Student: The target is a DUF1579 domain-containing protein from Alphaproteobacteria: MTDRTLDPALIGIWLLPGQPQTYEITGDGSYYIAEPEEPLQFADGGAQMIWGGRSYTRVIGEGETHIGTWREDATGDGWDFTVDHAYTILSASDGSGETFTGIWALRNEDTSLWTCEKQAEIETDGAHLTFVTPSAERLTYGYAIDEGILTLLDPDTWQELTRYISAERMVRSAAG

The starting design is a 64-residue minibinder: PDFKKMTFKALALYLPLNLPNPNFPVDLAKEGFKILREKLEKHPSTGKERAFRRVKAFYEYHIS

How does it sit?

Tutor: Its first helix and the following loop run from target E98 and F100 across to F131, Y141 and L161. Its third helix meets target W79, E35, E117 and L16. All structures and binding outcomes here are computational estimates, not measurements.

Student: Binder H43, in a loop, rests against target D94. H43K: keep or toss, binding-wise?

Tutor: Either; predicted binding is unaffected, so H43 stays. Lysine only grazes target S93, apparently gaining nothing from the nearby acid.

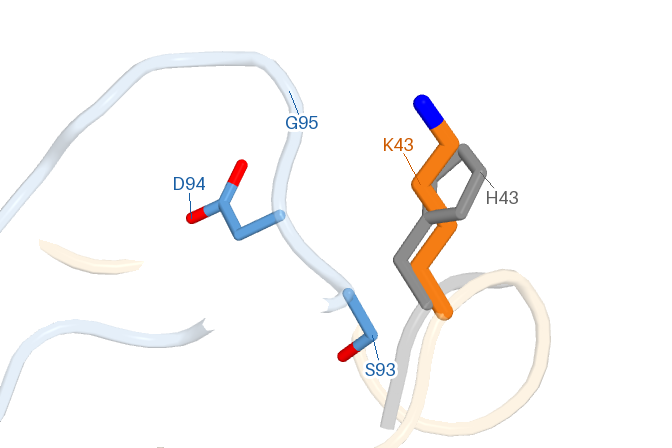
H43K near target S93, D94 and G95, with the old side chain gray, the new one orange and target residues blue. Dashes in these pictures mark polar contacts in a single prediction; the text counts only contacts that most of the models share.

Student: In helix 3, G47 skims target D77, I89 and F100, while A51 skims F100 and E117. Would G47L with A51W mature affinity?

Tutor: No, predicted affinity erodes severely, and no reliable pose emerges. The added bulk may keep the helix from seating, though neither substitution can be blamed individually.

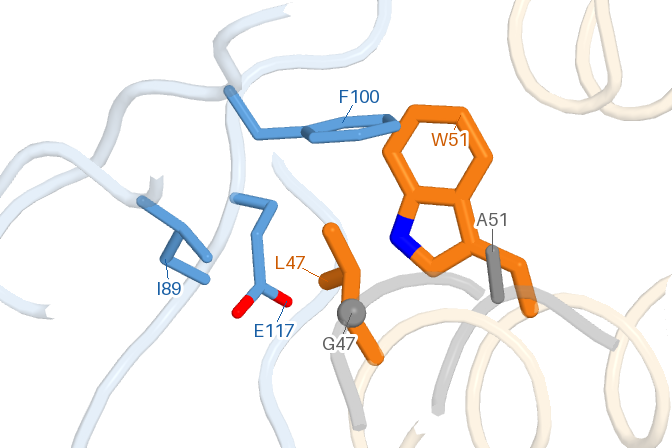
G47L and A51W near target I89, F100 and E117.

Student: Y61, late in helix 3, lies against target L16 and Q19. Is binding preserved, improved or reduced following Y61K?

Tutor: Improved, in the prediction, so this becomes the working design. Lysine merely brushes target P17, G18 and Q19, while distant binder T7 switches its hydrogen bonding from target E98 to E137. Removing the ring may let the binder settle differently.

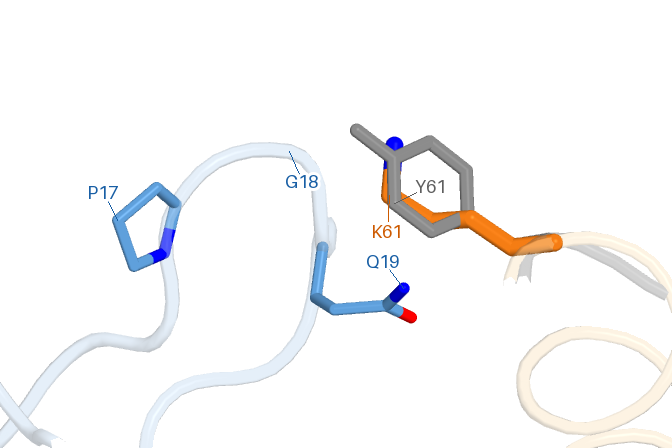
Y61K near target P17, G18 and Q19, with the old binder laid onto the new pose.

Student: R50, in helix 3, leans on target W79 and hydrogen-bonds to T115. Which way does R50A shift affinity?

Tutor: Downward; predicted affinity drops sharply. Alanine holds no lasting contact, and binder T46 loses packing against target D77 and I89. Arginine's long, polar-tipped side chain probably anchors this stretch.

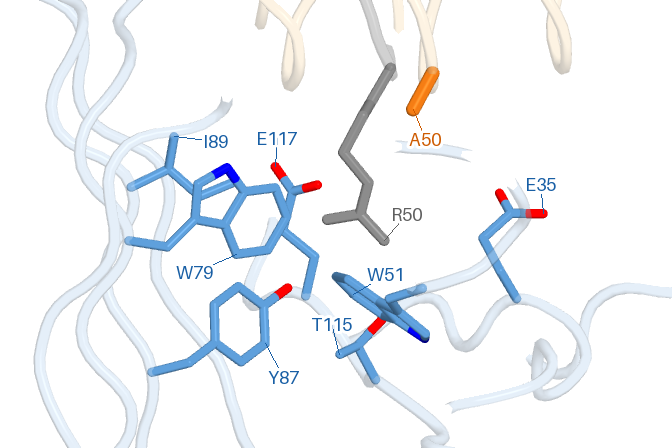
R50A amid target E35, W79, Y87, T115 and E117.

Student: K9, in helix 1, touches target E98 and F100 and hydrogen-bonds with E98 and T99. Does K9Q raise, lower or preserve binding?

Tutor: It raises predicted binding and is carried forward. Glutamine retains those contacts and adds target P134, while binder R50 gains a hydrogen bond to target Y87. A neutral amide may be easier to bury here than a charge.

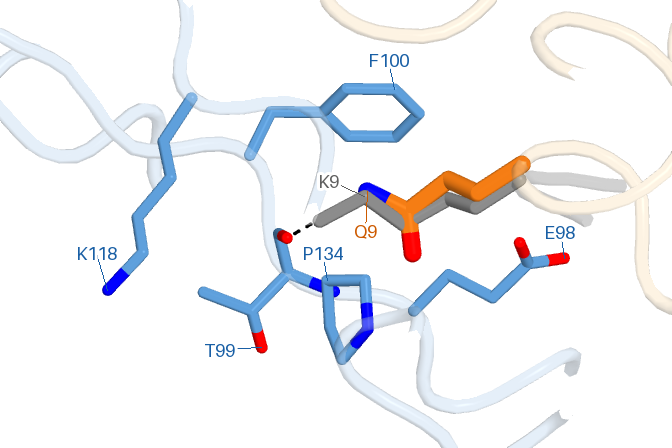
K9Q beside target E98, T99, F100 and P134.

Student: Binder H43 now lies against target G95 and S96. H43N: keep or toss?

Tutor: Either; computed binding hardly moves, and histidine remains. Asparagine touches the same pair more lightly. With lysine also tolerated, this side chain seems to contribute little.

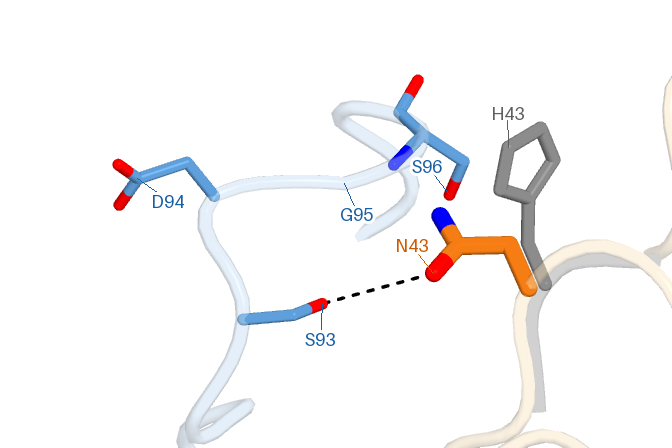
H43N beside target S93, D94, G95 and S96.

Student: In helix 1, Q9 holds target E98, T99, F100 and P134, and L13 nestles against target Y31, F131 and L139. Is Q9Y with L13S affinity-maturing?

Tutor: No, predicted affinity falls steeply, and this candidate cannot be placed with confidence. Serine probably leaves a hydrophobic patch unfilled, and tyrosine may disrupt glutamine's hydrogen bonding, but their effects are entangled.

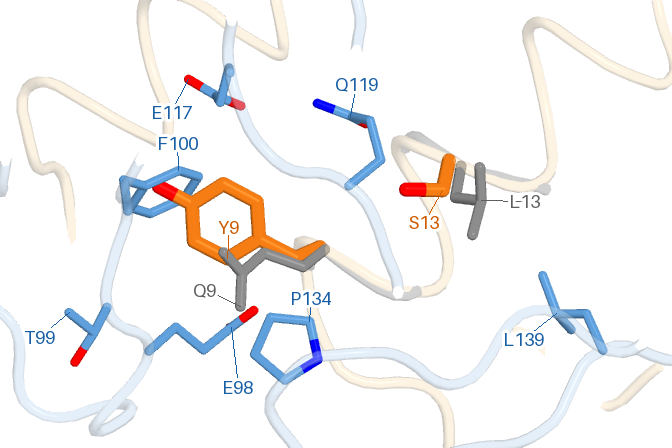
Q9Y and L13S laid onto the earlier design's pose, near target E98, F100, P134 and L139.

Student: Binder G47 sits just within reach of target I89 and F100. How does binding fare following G47V?

Tutor: It is predicted to be reduced. Valine presses against target F100 and E117, but binder F8 loses F100, and binder H43 loses target G95 and S96. Making room for valine apparently disturbs other contacts.

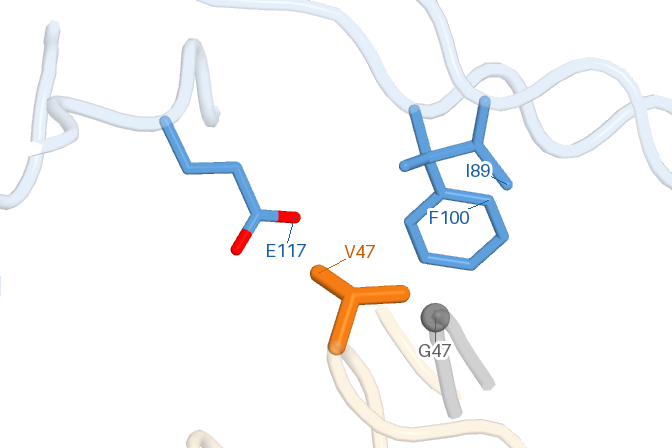
G47V facing target I89, F100 and E117.

Student: Binder K61 now hydrogen-bonds to the backbone of target G18. In which direction does K61A move affinity?

Tutor: Neither; expected affinity is about the same, and lysine stays. Alanine only grazes target Q19, suggesting that the earlier gain comes more from removing tyrosine than from adding lysine.

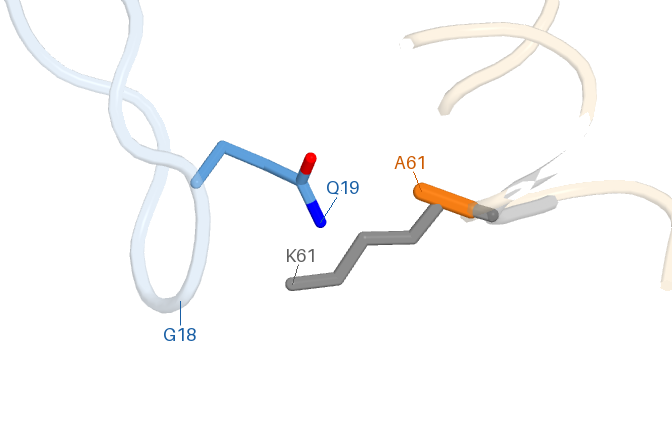
K61A near target G18 and Q19.

Student: Binder P16, in helix 1, has no stable contact, while F58, in helix 3, meets target L16 and Q19. Does P16T with F58L raise, lower or preserve binding?

Tutor: It raises modelled binding, and both enter the working design. Threonine lightly touches target Y23, I33 and Y164, and leucine brushes L16, Q19 and Y23. Binder L17 gains packing against target L152, and binder P20 against target L16. Replacing proline may relax the helix, or trimming the ring may allow a closer fit; either could be responsible.

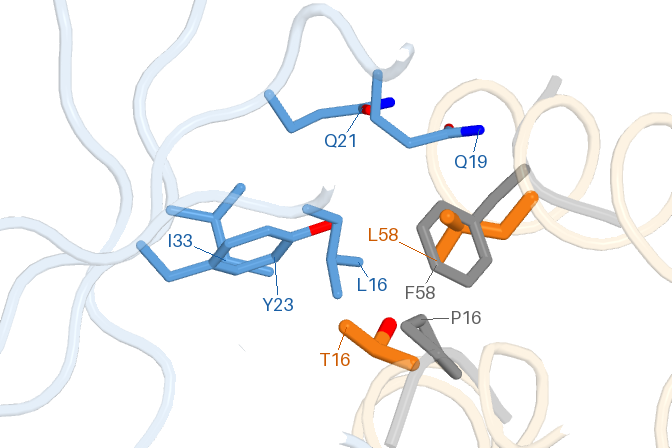
P16T and F58L near target L16, Q19, Y23 and I33.

Student: Binder loop residue N21 touches target L161 and hydrogen-bonds through its backbone to T162. K48, in helix 3, salt-bridges target D94, hydrogen-bonds to S96 and touches F100. N21Y with K48I: keep or toss?

Tutor: Either; predicted binding is level, so neither is adopted. Tyrosine keeps target L161 and hydrogen-bonds to Q159, while isoleucine keeps only F100. Gains may offset losses, or the lost bonds may matter little.

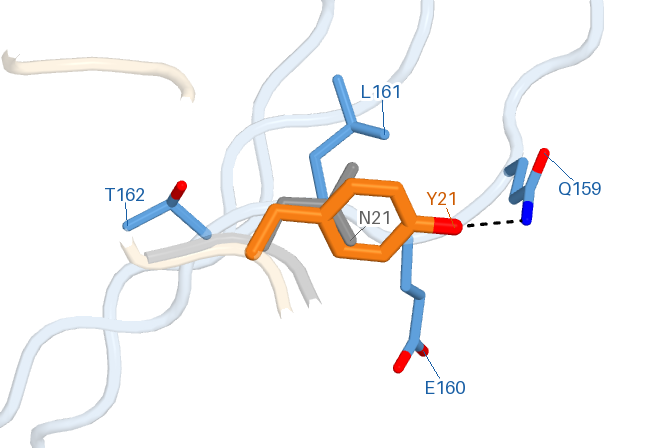
N21Y beside target Q159, E160, L161 and T162.

Student: Binder R50 contacts target E35, W79 and T115. One turn along, R54 touches target I33 and salt-bridges E35 and E117. Would R50Y with R54N mature affinity?

Tutor: No, it erodes predicted affinity. Tyrosine retains target E35 and W79, and asparagine touches I33 and hydrogen-bonds to Q21, but both salt bridges and the T115 bond disappear. This acidic patch probably prefers positive partners.

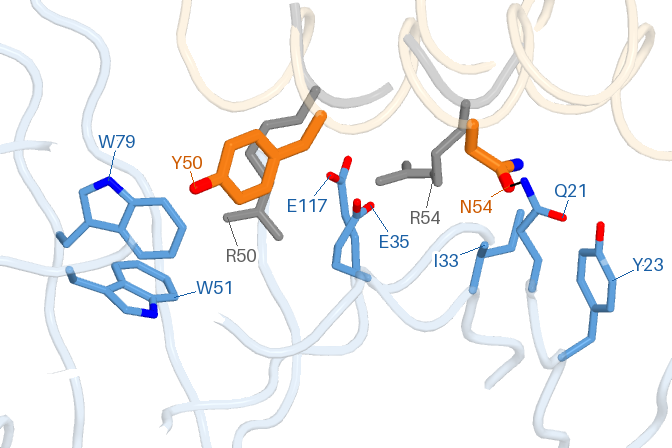
R50Y and R54N amid target Q21, I33, E35, W79 and E117.

Student: L17, in helix 1, sits against target F131, Y141 and L152, its backbone bonded to T162. Is binding preserved, improved or reduced following L17T?

Tutor: Preserved, as modelled, though leucine stays. Threonine keeps target Y141 and the backbone bond. The contacts don't explain why losing the other two costs so little.

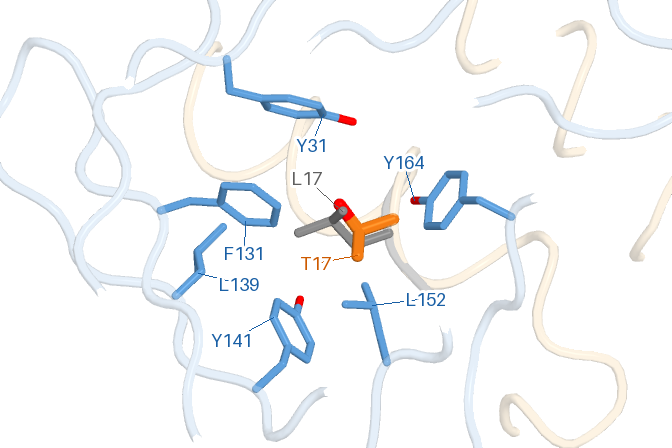
L17T among target F131, L139, Y141 and L152.

Student: In the present working design, K61 rests on target Q19. Which way does K61A shift affinity here?

Tutor: Neither way; predicted affinity is essentially unchanged, and K61 remains. Alanine barely reaches Q19, again suggesting that the long side chain is dispensable.

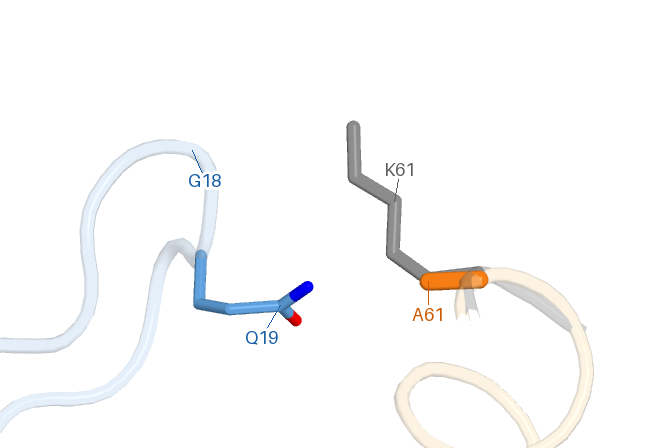
K61A beside target G18 and Q19.

Student: Binder Q9 engages target E98, T99 and F100, while loop residue S45 skims target D77, S91, D94 and F100. Does Q9Y with S45M raise, lower or preserve binding?

Tutor: It lowers predicted binding. Methionine settles against target I89, S91 and F100, and tyrosine against F100 and P134. However, position 9 loses both hydrogen bonds, and binder F8 loses target E98 and F100. Those losses plausibly outweigh the new packing, though neither substitution is tested alone.

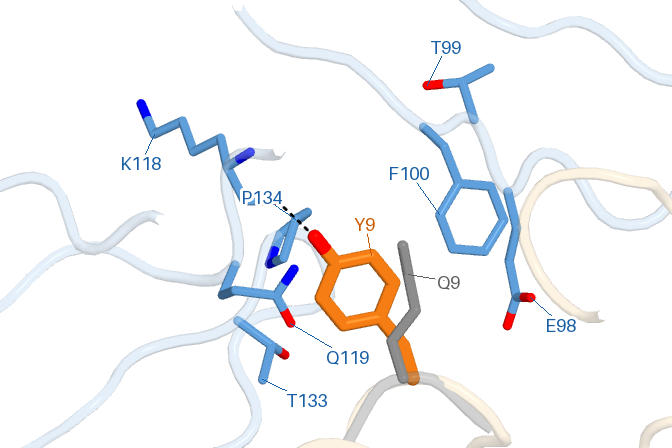
Q9Y near target E98, T99, F100 and P134.

Student: Binder G47 still just brushes target I89 and F100. G47K: keep or toss?

Tutor: Toss; computed binding worsens greatly. Lysine contacts both and even salt-bridges target E117, but binder T7 and F8 lose target E98, and F8 also loses F100. As with valine, bulk here seems to dislodge the start of helix 1.

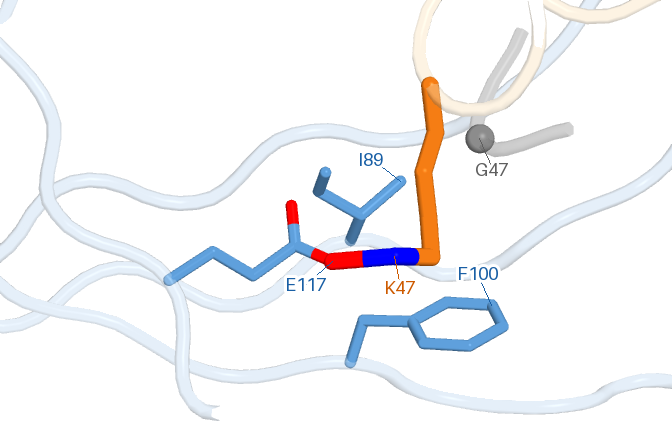
G47K facing target I89, F100 and E117.

Student: Which candidate is best overall?

Tutor: The one carrying K9Q, P16T, F58L and Y61K: PDFKKMTFQALALYLTLNLPNPNFPVDLAKEGFKILREKLEKHPSTGKERAFRRVKALYEKHIS

It is predicted to bind far better than the starting design, with a confidently modelled interface.

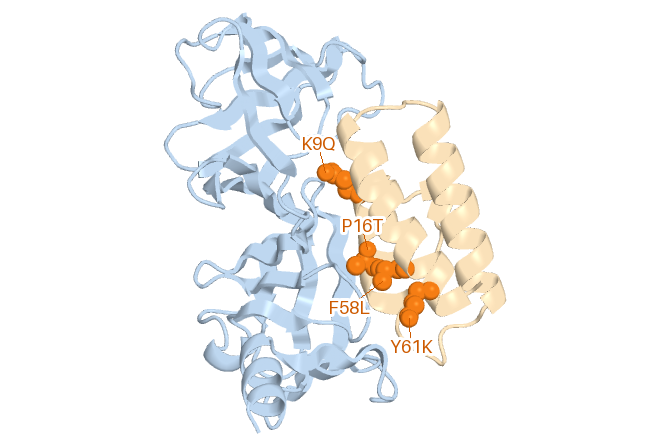
The final complex, with the target pale blue, the binder pale orange and side chains that differ from the start as orange spheres.

Student: What does this target want from a binder?

Tutor: In helix 1, the predictions favor glutamine at 9, hydrogen-bonding along target E98 and T99, with binder F8 against target F100 and neighboring T7 bonded to target E137. Hydrophobic L13 probably matters too, covering target Y31, F131 and L139. In helix 3, they favor arginine at 50 against target W79 and T115, and probably at 54 for target E35 and E117.

They also favor threonine at 16 paired with leucine at 58, and lysine or alanine over tyrosine at 61. Positions 17 and 43 tolerate the substitutions tried, as do 21 and 48 together. They disfavor replacing glycine at 47 with anything bulky, stripping away the arginines, or gaining packing at the expense of the hydrogen bonds around position 9.